The starting design was a 116-residue nanobody directed at a DUF971 domain-containing protein from Verrucomicrobiaceae. All structures and binding effects described here were computed, not measured.

Target: MIHAPCMASAFAQATVIGNELAIAFADGEELYLPLPMLRRACPCASCQGEPDALGRVVKPVVELGPRAFDLVKIDPIGGYALQFGWGDGHATGLYSFDYLRQLSLLGE

Starting nanobody: QLQLVESGGGLVQAGGSLRLSCTASGSQTVWGWFRQGPGKEREFVAYIFIGDGYTYYADSVKGRFTISRDNAKNTLYLQMNSLKSEDTAVYYCAAIDRRNPGLFVWGKGTRVTVSS

A model of the two together, with the target as the first chain:
Amino acid sequence: MIHAPCMASAFAQATVIGNELAIAFADGEELYLPLPMLRRACPCASCQGEPDALGRVVKPVVELGPRAFDLVKIDPIGGYALQFGWGDGHATGLYSFDYLRQLSLLGE
Amino acid sequence: QLQLVESGGGLVQAGGSLRLSCTASGSQTVWGWFRQGPGKEREFVAYIFIGDGYTYYADSVKGRFTISRDNAKNTLYLQMNSLKSEDTAVYYCAAIDRRNPGLFVWGKGTRVTVSS
């Protein structure tokens, strides 16, 4: 895989299919992640808040409108992550492939 | 590193209620409950997204169980109402560690036994 890091499972491509993102890796691994799940799990500080020393987050829960779940841009970053652009203009989340794999285990 | 400690399990009669708690010592992006009944595989029960508070439930518990969170106490709750014998299981708190998102962290589990 031409952009893969020296890891066991290099990123190959990502494609939106219906309401899901399909992610393929060079070894044939595939992930299928609902777009609302991806948006709700955005790891950036503005979405998750800043934890205190005890891991508590004091930032209020943020309400998301329907355009927040429209995936409009996918940018591979450094061979280790994807950055998404959403229909509400949000684009600050950096999703490592390890994180995406863990999210794919939800709802099995 | 994220650690999760459950409490609140016990013996309860069918039709009764029980509230489970899970206190976290770190930060997480997704936080929820799984369970493993006798002779069964571990199954998802409910989870909550930390960012917007959206909740998601397994079909078998919808309308009976409510997941909620006290952000100030970094504590997750599972209110279990209208309990059935089929709800007998070890209940596990689980979360994705925000600082190490390749790590799915599990609590030790708390036992719930529903008698008829």

Numbering runs sequentially along each chain, not by an antibody scheme. The binder's Phe49, Asp52 and Tyr54 gathered around target Arg40, with Asp52 forming a salt bridge. Binder Val30, Tyr47, Ile96, Pro101 and Phe104 covered the target's largely helical stretch from Tyr99 to Leu106, while binder Thr29 and Arg98 lay against target Gln48.

## Trial 1: F49V

The F49V variant was predicted to bind far less strongly than the starting design, which remained the current lead. Phe49 had rested on target Met37, Arg40 and Ala41, and with valine no reliable pose emerged. Valine may have been too short to reach this helix.

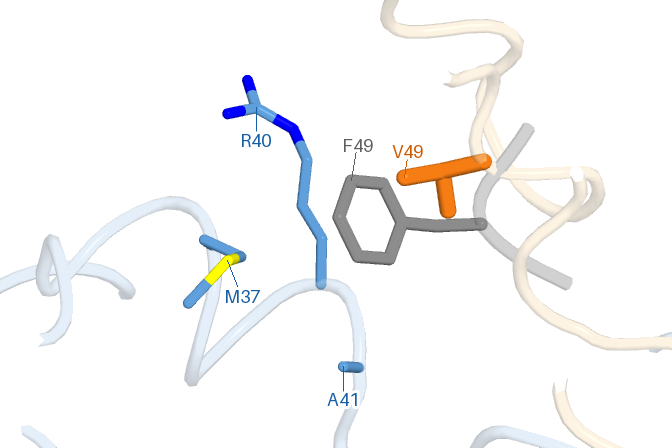
F49V beside target Met37, Arg40 and Ala41, with the old side chain gray, the new one orange and target residues blue. Throughout, dashed lines are the polar contacts of just the one model drawn; only those that persist from model to model count as bonds in the text.

## Trial 2: G51Y

With G51Y, predicted binding deteriorated. Glycine had only grazed the target, whereas tyrosine lay against its Cys47, Lys59 and Leu64. However, binder Thr29 and Asn74 lost their hydrogen bonds to the target, suggesting that accommodating the ring disturbed the fit elsewhere.

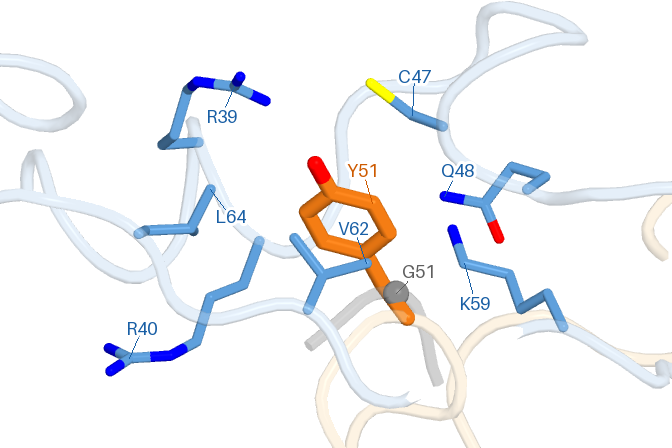
G51Y near target Cys47, Lys59 and Leu64.

## Trial 3: T29I

Next came T29I, and predicted affinity improved. Threonine had touched target Gln48 and hydrogen-bonded to Tyr99; isoleucine packed against both and reached Ala41 and Pro43 as well. Filling this largely nonpolar patch apparently outweighed the hydrogen bonds lost here and elsewhere. The change was carried forward.

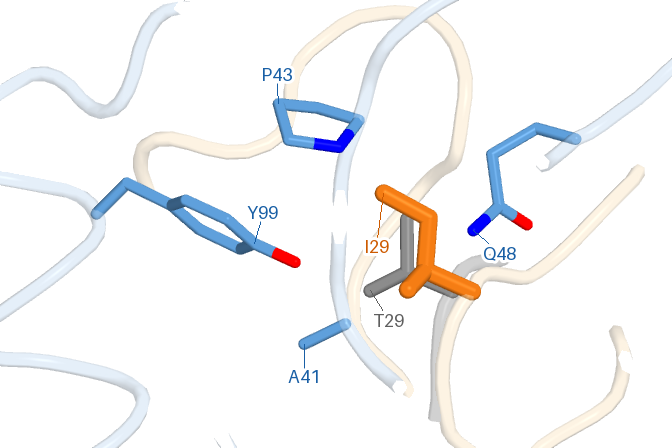
T29I among target Ala41, Pro43, Gln48 and Tyr99.

## Trial 4: I96F+P101W

I96F+P101W was a wash in the prediction and was not kept. Phe96 retained isoleucine's contact with target Tyr99 but lost Leu103, while Trp101 gave up proline's contact with Tyr99 and found no steady partner. Gains elsewhere, including a backbone hydrogen bond from binder Gln28 to target Lys59, may have compensated.

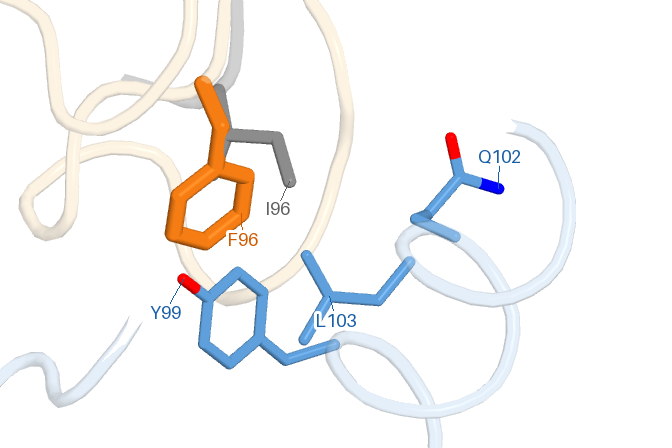
I96F beside target Tyr99, Gln102 and Leu103.

## Trial 5: I96Y+G102H

The I96Y+G102H variant was expected to bind far less strongly than the current lead. Ile96 had sat against target Tyr99 and Leu103, with Gly102 skimming the same helix, but the variant could not be placed with confidence. A buried hydroxyl or crowding by histidine could have been responsible; the trial did not separate them.

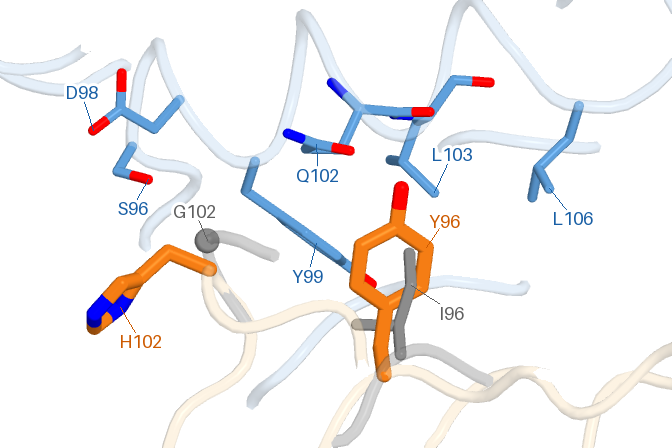
I96Y+G102H near target Asp98, Tyr99, Gln102 and Leu103.

## Trial 6: P101A

With P101A, modelled binding held steady, and the current lead stayed. Alanine touched target Tyr99 as proline had, so the proline ring seemed dispensable.

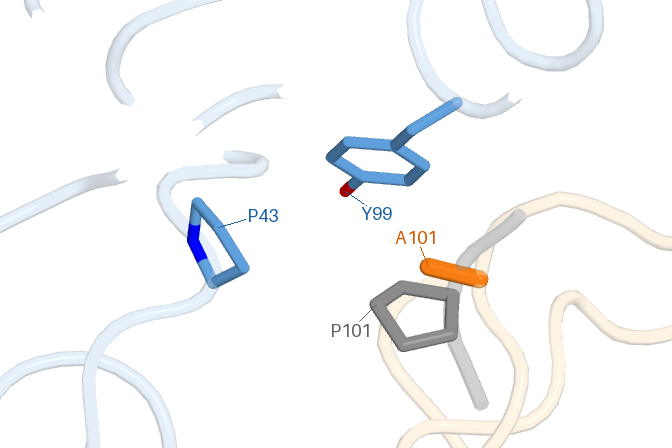
P101A beside target Pro43 and Tyr99.

## Trial 7: F104P

F104P was tried, and computed affinity worsened. Phenylalanine had covered target Gln102, Leu105 and Leu106 and made a backbone hydrogen bond to Gln102. Proline, which is compact and lacks a backbone NH, kept only the packing against Gln102. Uncovering the leucines plausibly contributed to the loss.

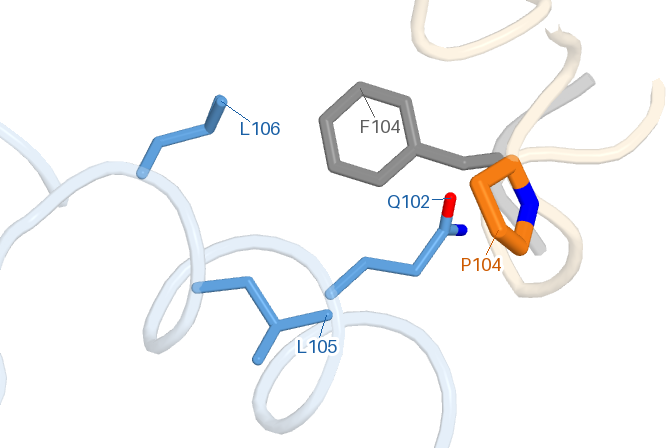
F104P beside target Gln102, Leu105 and Leu106.

## Trial 8: I96R

I96R brought a large predicted impairment. Where isoleucine had nestled against target Tyr99 and Leu103, arginine yielded no trustworthy pose. A long, charged side chain probably suited this hydrophobic surface poorly.

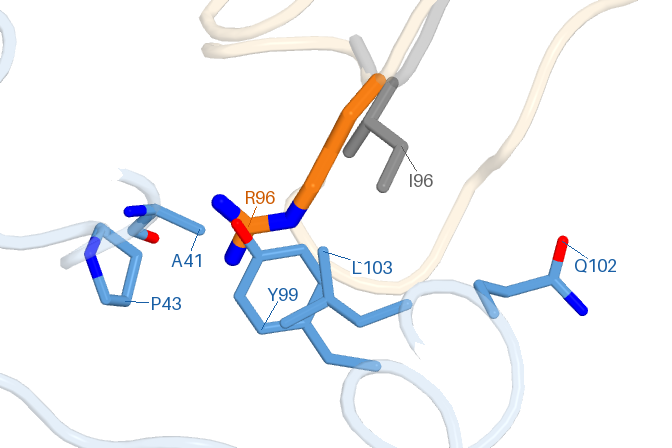
I96R laid onto the earlier design's pose, near target Tyr99, Gln102 and Leu103.

## Trial 9: G51R

The G51R variant was predicted to bind more strongly than the current lead, and replaced it. Glycine had made little contact, whereas arginine lay along target Cys47 and Leu64 and hydrogen-bonded to the backbone of Val62. Its flexible stem and polar tip apparently repaid the cost of approaching the positive charge of target Arg39.

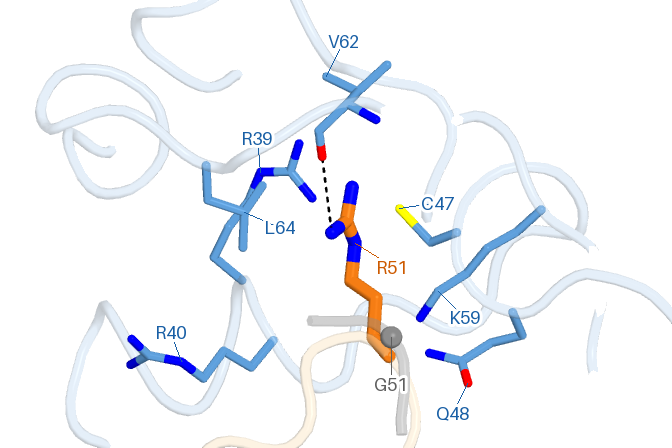
G51R near target Arg39, Cys47, Val62 and Leu64.

## Trial 10: R51H+G102Y

With R51H+G102Y, predicted binding fell below that of the current lead. His51 touched target Arg40, Cys47, Val62 and Leu64, and hydrogen-bonded to the backbone of Cys47 instead of Val62. Tyr102 settled on target Asp98, which glycine had only brushed. These richer contacts did not explain the decline.

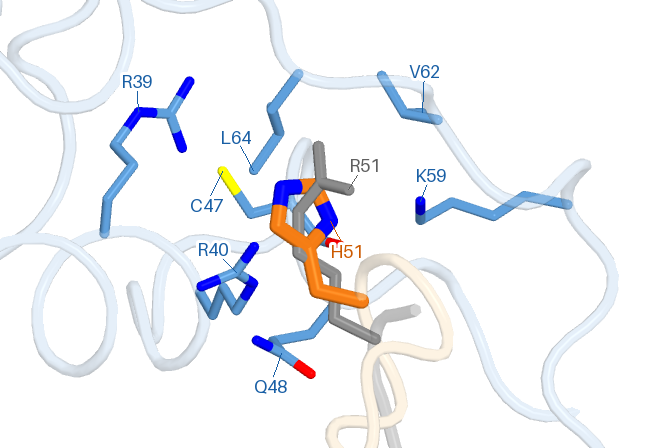
R51H near target Arg40, Cys47, Val62 and Leu64.

## Trial 11: I29S

I29S followed, and predicted affinity worsened greatly. Serine lost target Ala41 and Pro43 and scarcely reached Gln48 and Tyr99, while binder Ile96 came away from target Gln102 and Leu103. Together with the threonine comparison, this pointed to a need for nonpolar bulk at position 29.

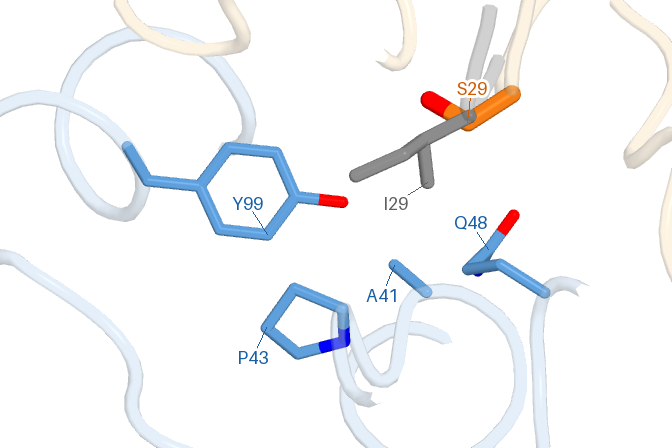
I29S among target Ala41, Pro43, Gln48 and Tyr99.

## Trial 12: Y54L+Y56N

Y54L+Y56N came out about even in computed binding and was not adopted. Leu54 leaned on target Arg40 as tyrosine had, suggesting that this contact needed no aromatic ring. Tyr56 had been marginal to the interface, and Asn56 made no lasting contact.

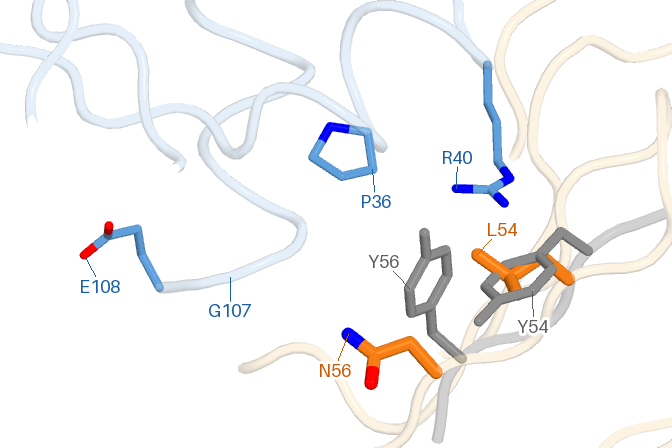
Y54L+Y56N near target Pro36, Arg40, Gly107 and Glu108.

## Trial 13: Y47L

The Y47L variant was modelled as binding less strongly than the current lead. Leucine preserved the contact with target Leu106 but lost tyrosine's hydrogen bond to the backbone of Gly107. Tyrosine's reach or its hydroxyl may therefore have mattered.

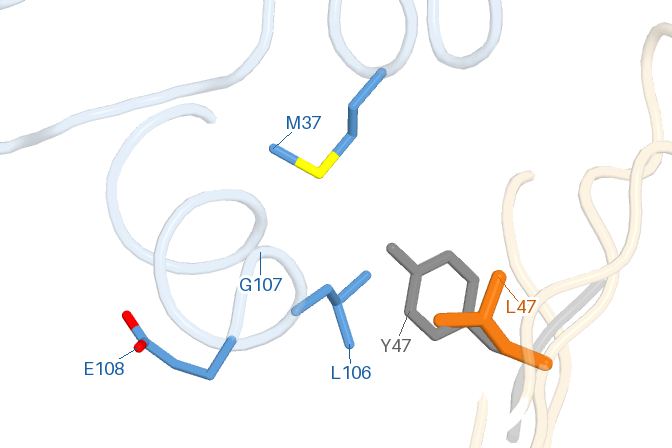
Y47L beside target Met37, Leu106, Gly107 and Glu108.

## Trial 14: R51Y

With R51Y, expected binding deteriorated. Tyrosine still lay against target Cys47 and Leu64 and removed the like charge near Arg39, but the hydrogen bond to Val62 disappeared. Tyrosine had now trailed both glycine and arginine, so packing alone seemed insufficient here.

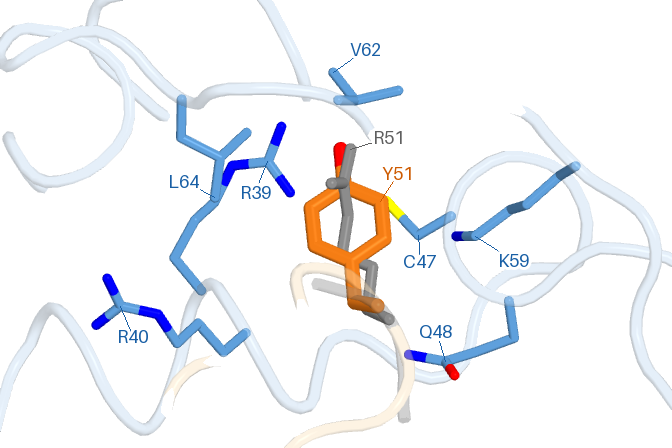
R51Y near target Arg39, Cys47, Val62 and Leu64.

## Trial 15: Y56E+F104Y

Y56E+F104Y was tried, and predicted affinity worsened. Glu56 found no steady partner at an already peripheral position. Tyr104 stayed against target Gln102 and Leu105 but lost Leu106 and the backbone hydrogen bond to Gln102. Its hydroxyl may have been unwelcome beside the leucines, although neither change was tested alone.

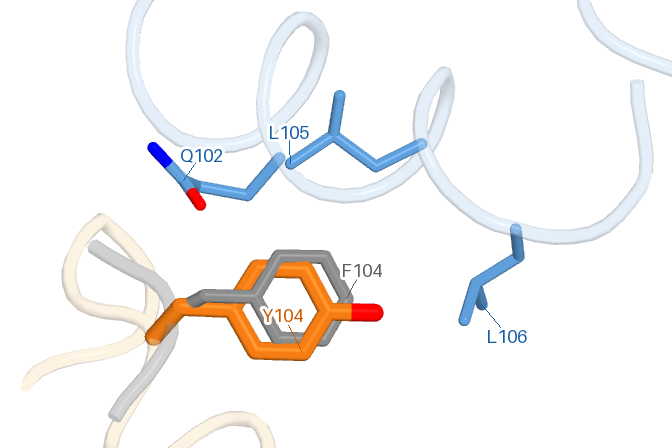
F104Y beside target Gln102, Leu105 and Leu106.

## Trial 16: F49I+F104M

F49I+F104M brought a predicted improvement, and both changes were kept. Ile49 held target Arg40 but released Ala41 and Met37, the latter now met by binder Tyr47. Met104 lost the backbone hydrogen bond yet still covered target Gln102, Leu105 and Leu106, and binder Phe44 also reached Leu106. Flexible methionine may have eased this repacking, but neither change could be credited alone, and the contacts did not explain why isoleucine was tolerated where valine had not been.

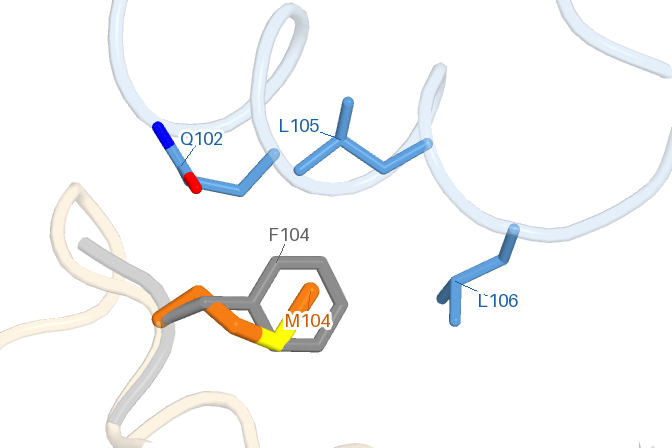
F104M beside target Gln102, Leu105 and Leu106.

## The final design and the target's preferences

The best design combined T29I+F49I+G51R+F104M. It was predicted to bind far better than the start, with a confidently modelled interface.

Final nanobody: QLQLVESGGGLVQAGGSLRLSCTASGSQIVWGWFRQGPGKEREFVAYIIIRDGYTYYADSVKGRFTISRDNAKNTLYLQMNSLKSEDTAVYYCAAIDRRNPGLMVWGKGTRVTVSS

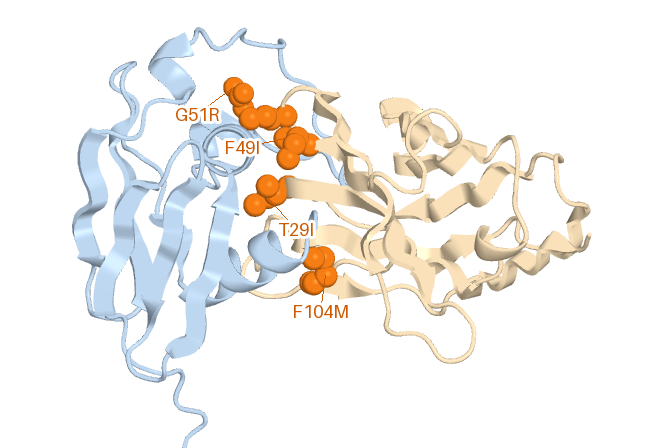
The final complex, with the target pale blue, the binder pale orange and the side chains changed by T29I+F49I+G51R+F104M as orange spheres.

The predictions favored hydrophobic coverage of the target from Tyr99 to Leu106 and of the nearby Ala41 and Pro43. On the binder, that meant isoleucine at 29, a nonpolar side chain such as isoleucine at 96, tyrosine at 47, and a nonpolar residue at 104 able to reach target Leu106. Around target Arg40, the best design retained the Asp52 salt bridge and sizeable side chains at 49 and 54, with Ile49 favored in the company of Met104. Arginine was preferred at 51, though the reason remained uncertain: in the final model it lacked its earlier packing and hydrogen bond and sat near the like charges of target Arg39 and Lys59.

Binder positions 54, 56 and 101 appeared more forgiving. The predictions argued against small polar residues at 29, leucine at 47, valine at 49, tyrosine at 51, arginine at 96, and replacements at 104 that lost touch with target Leu106.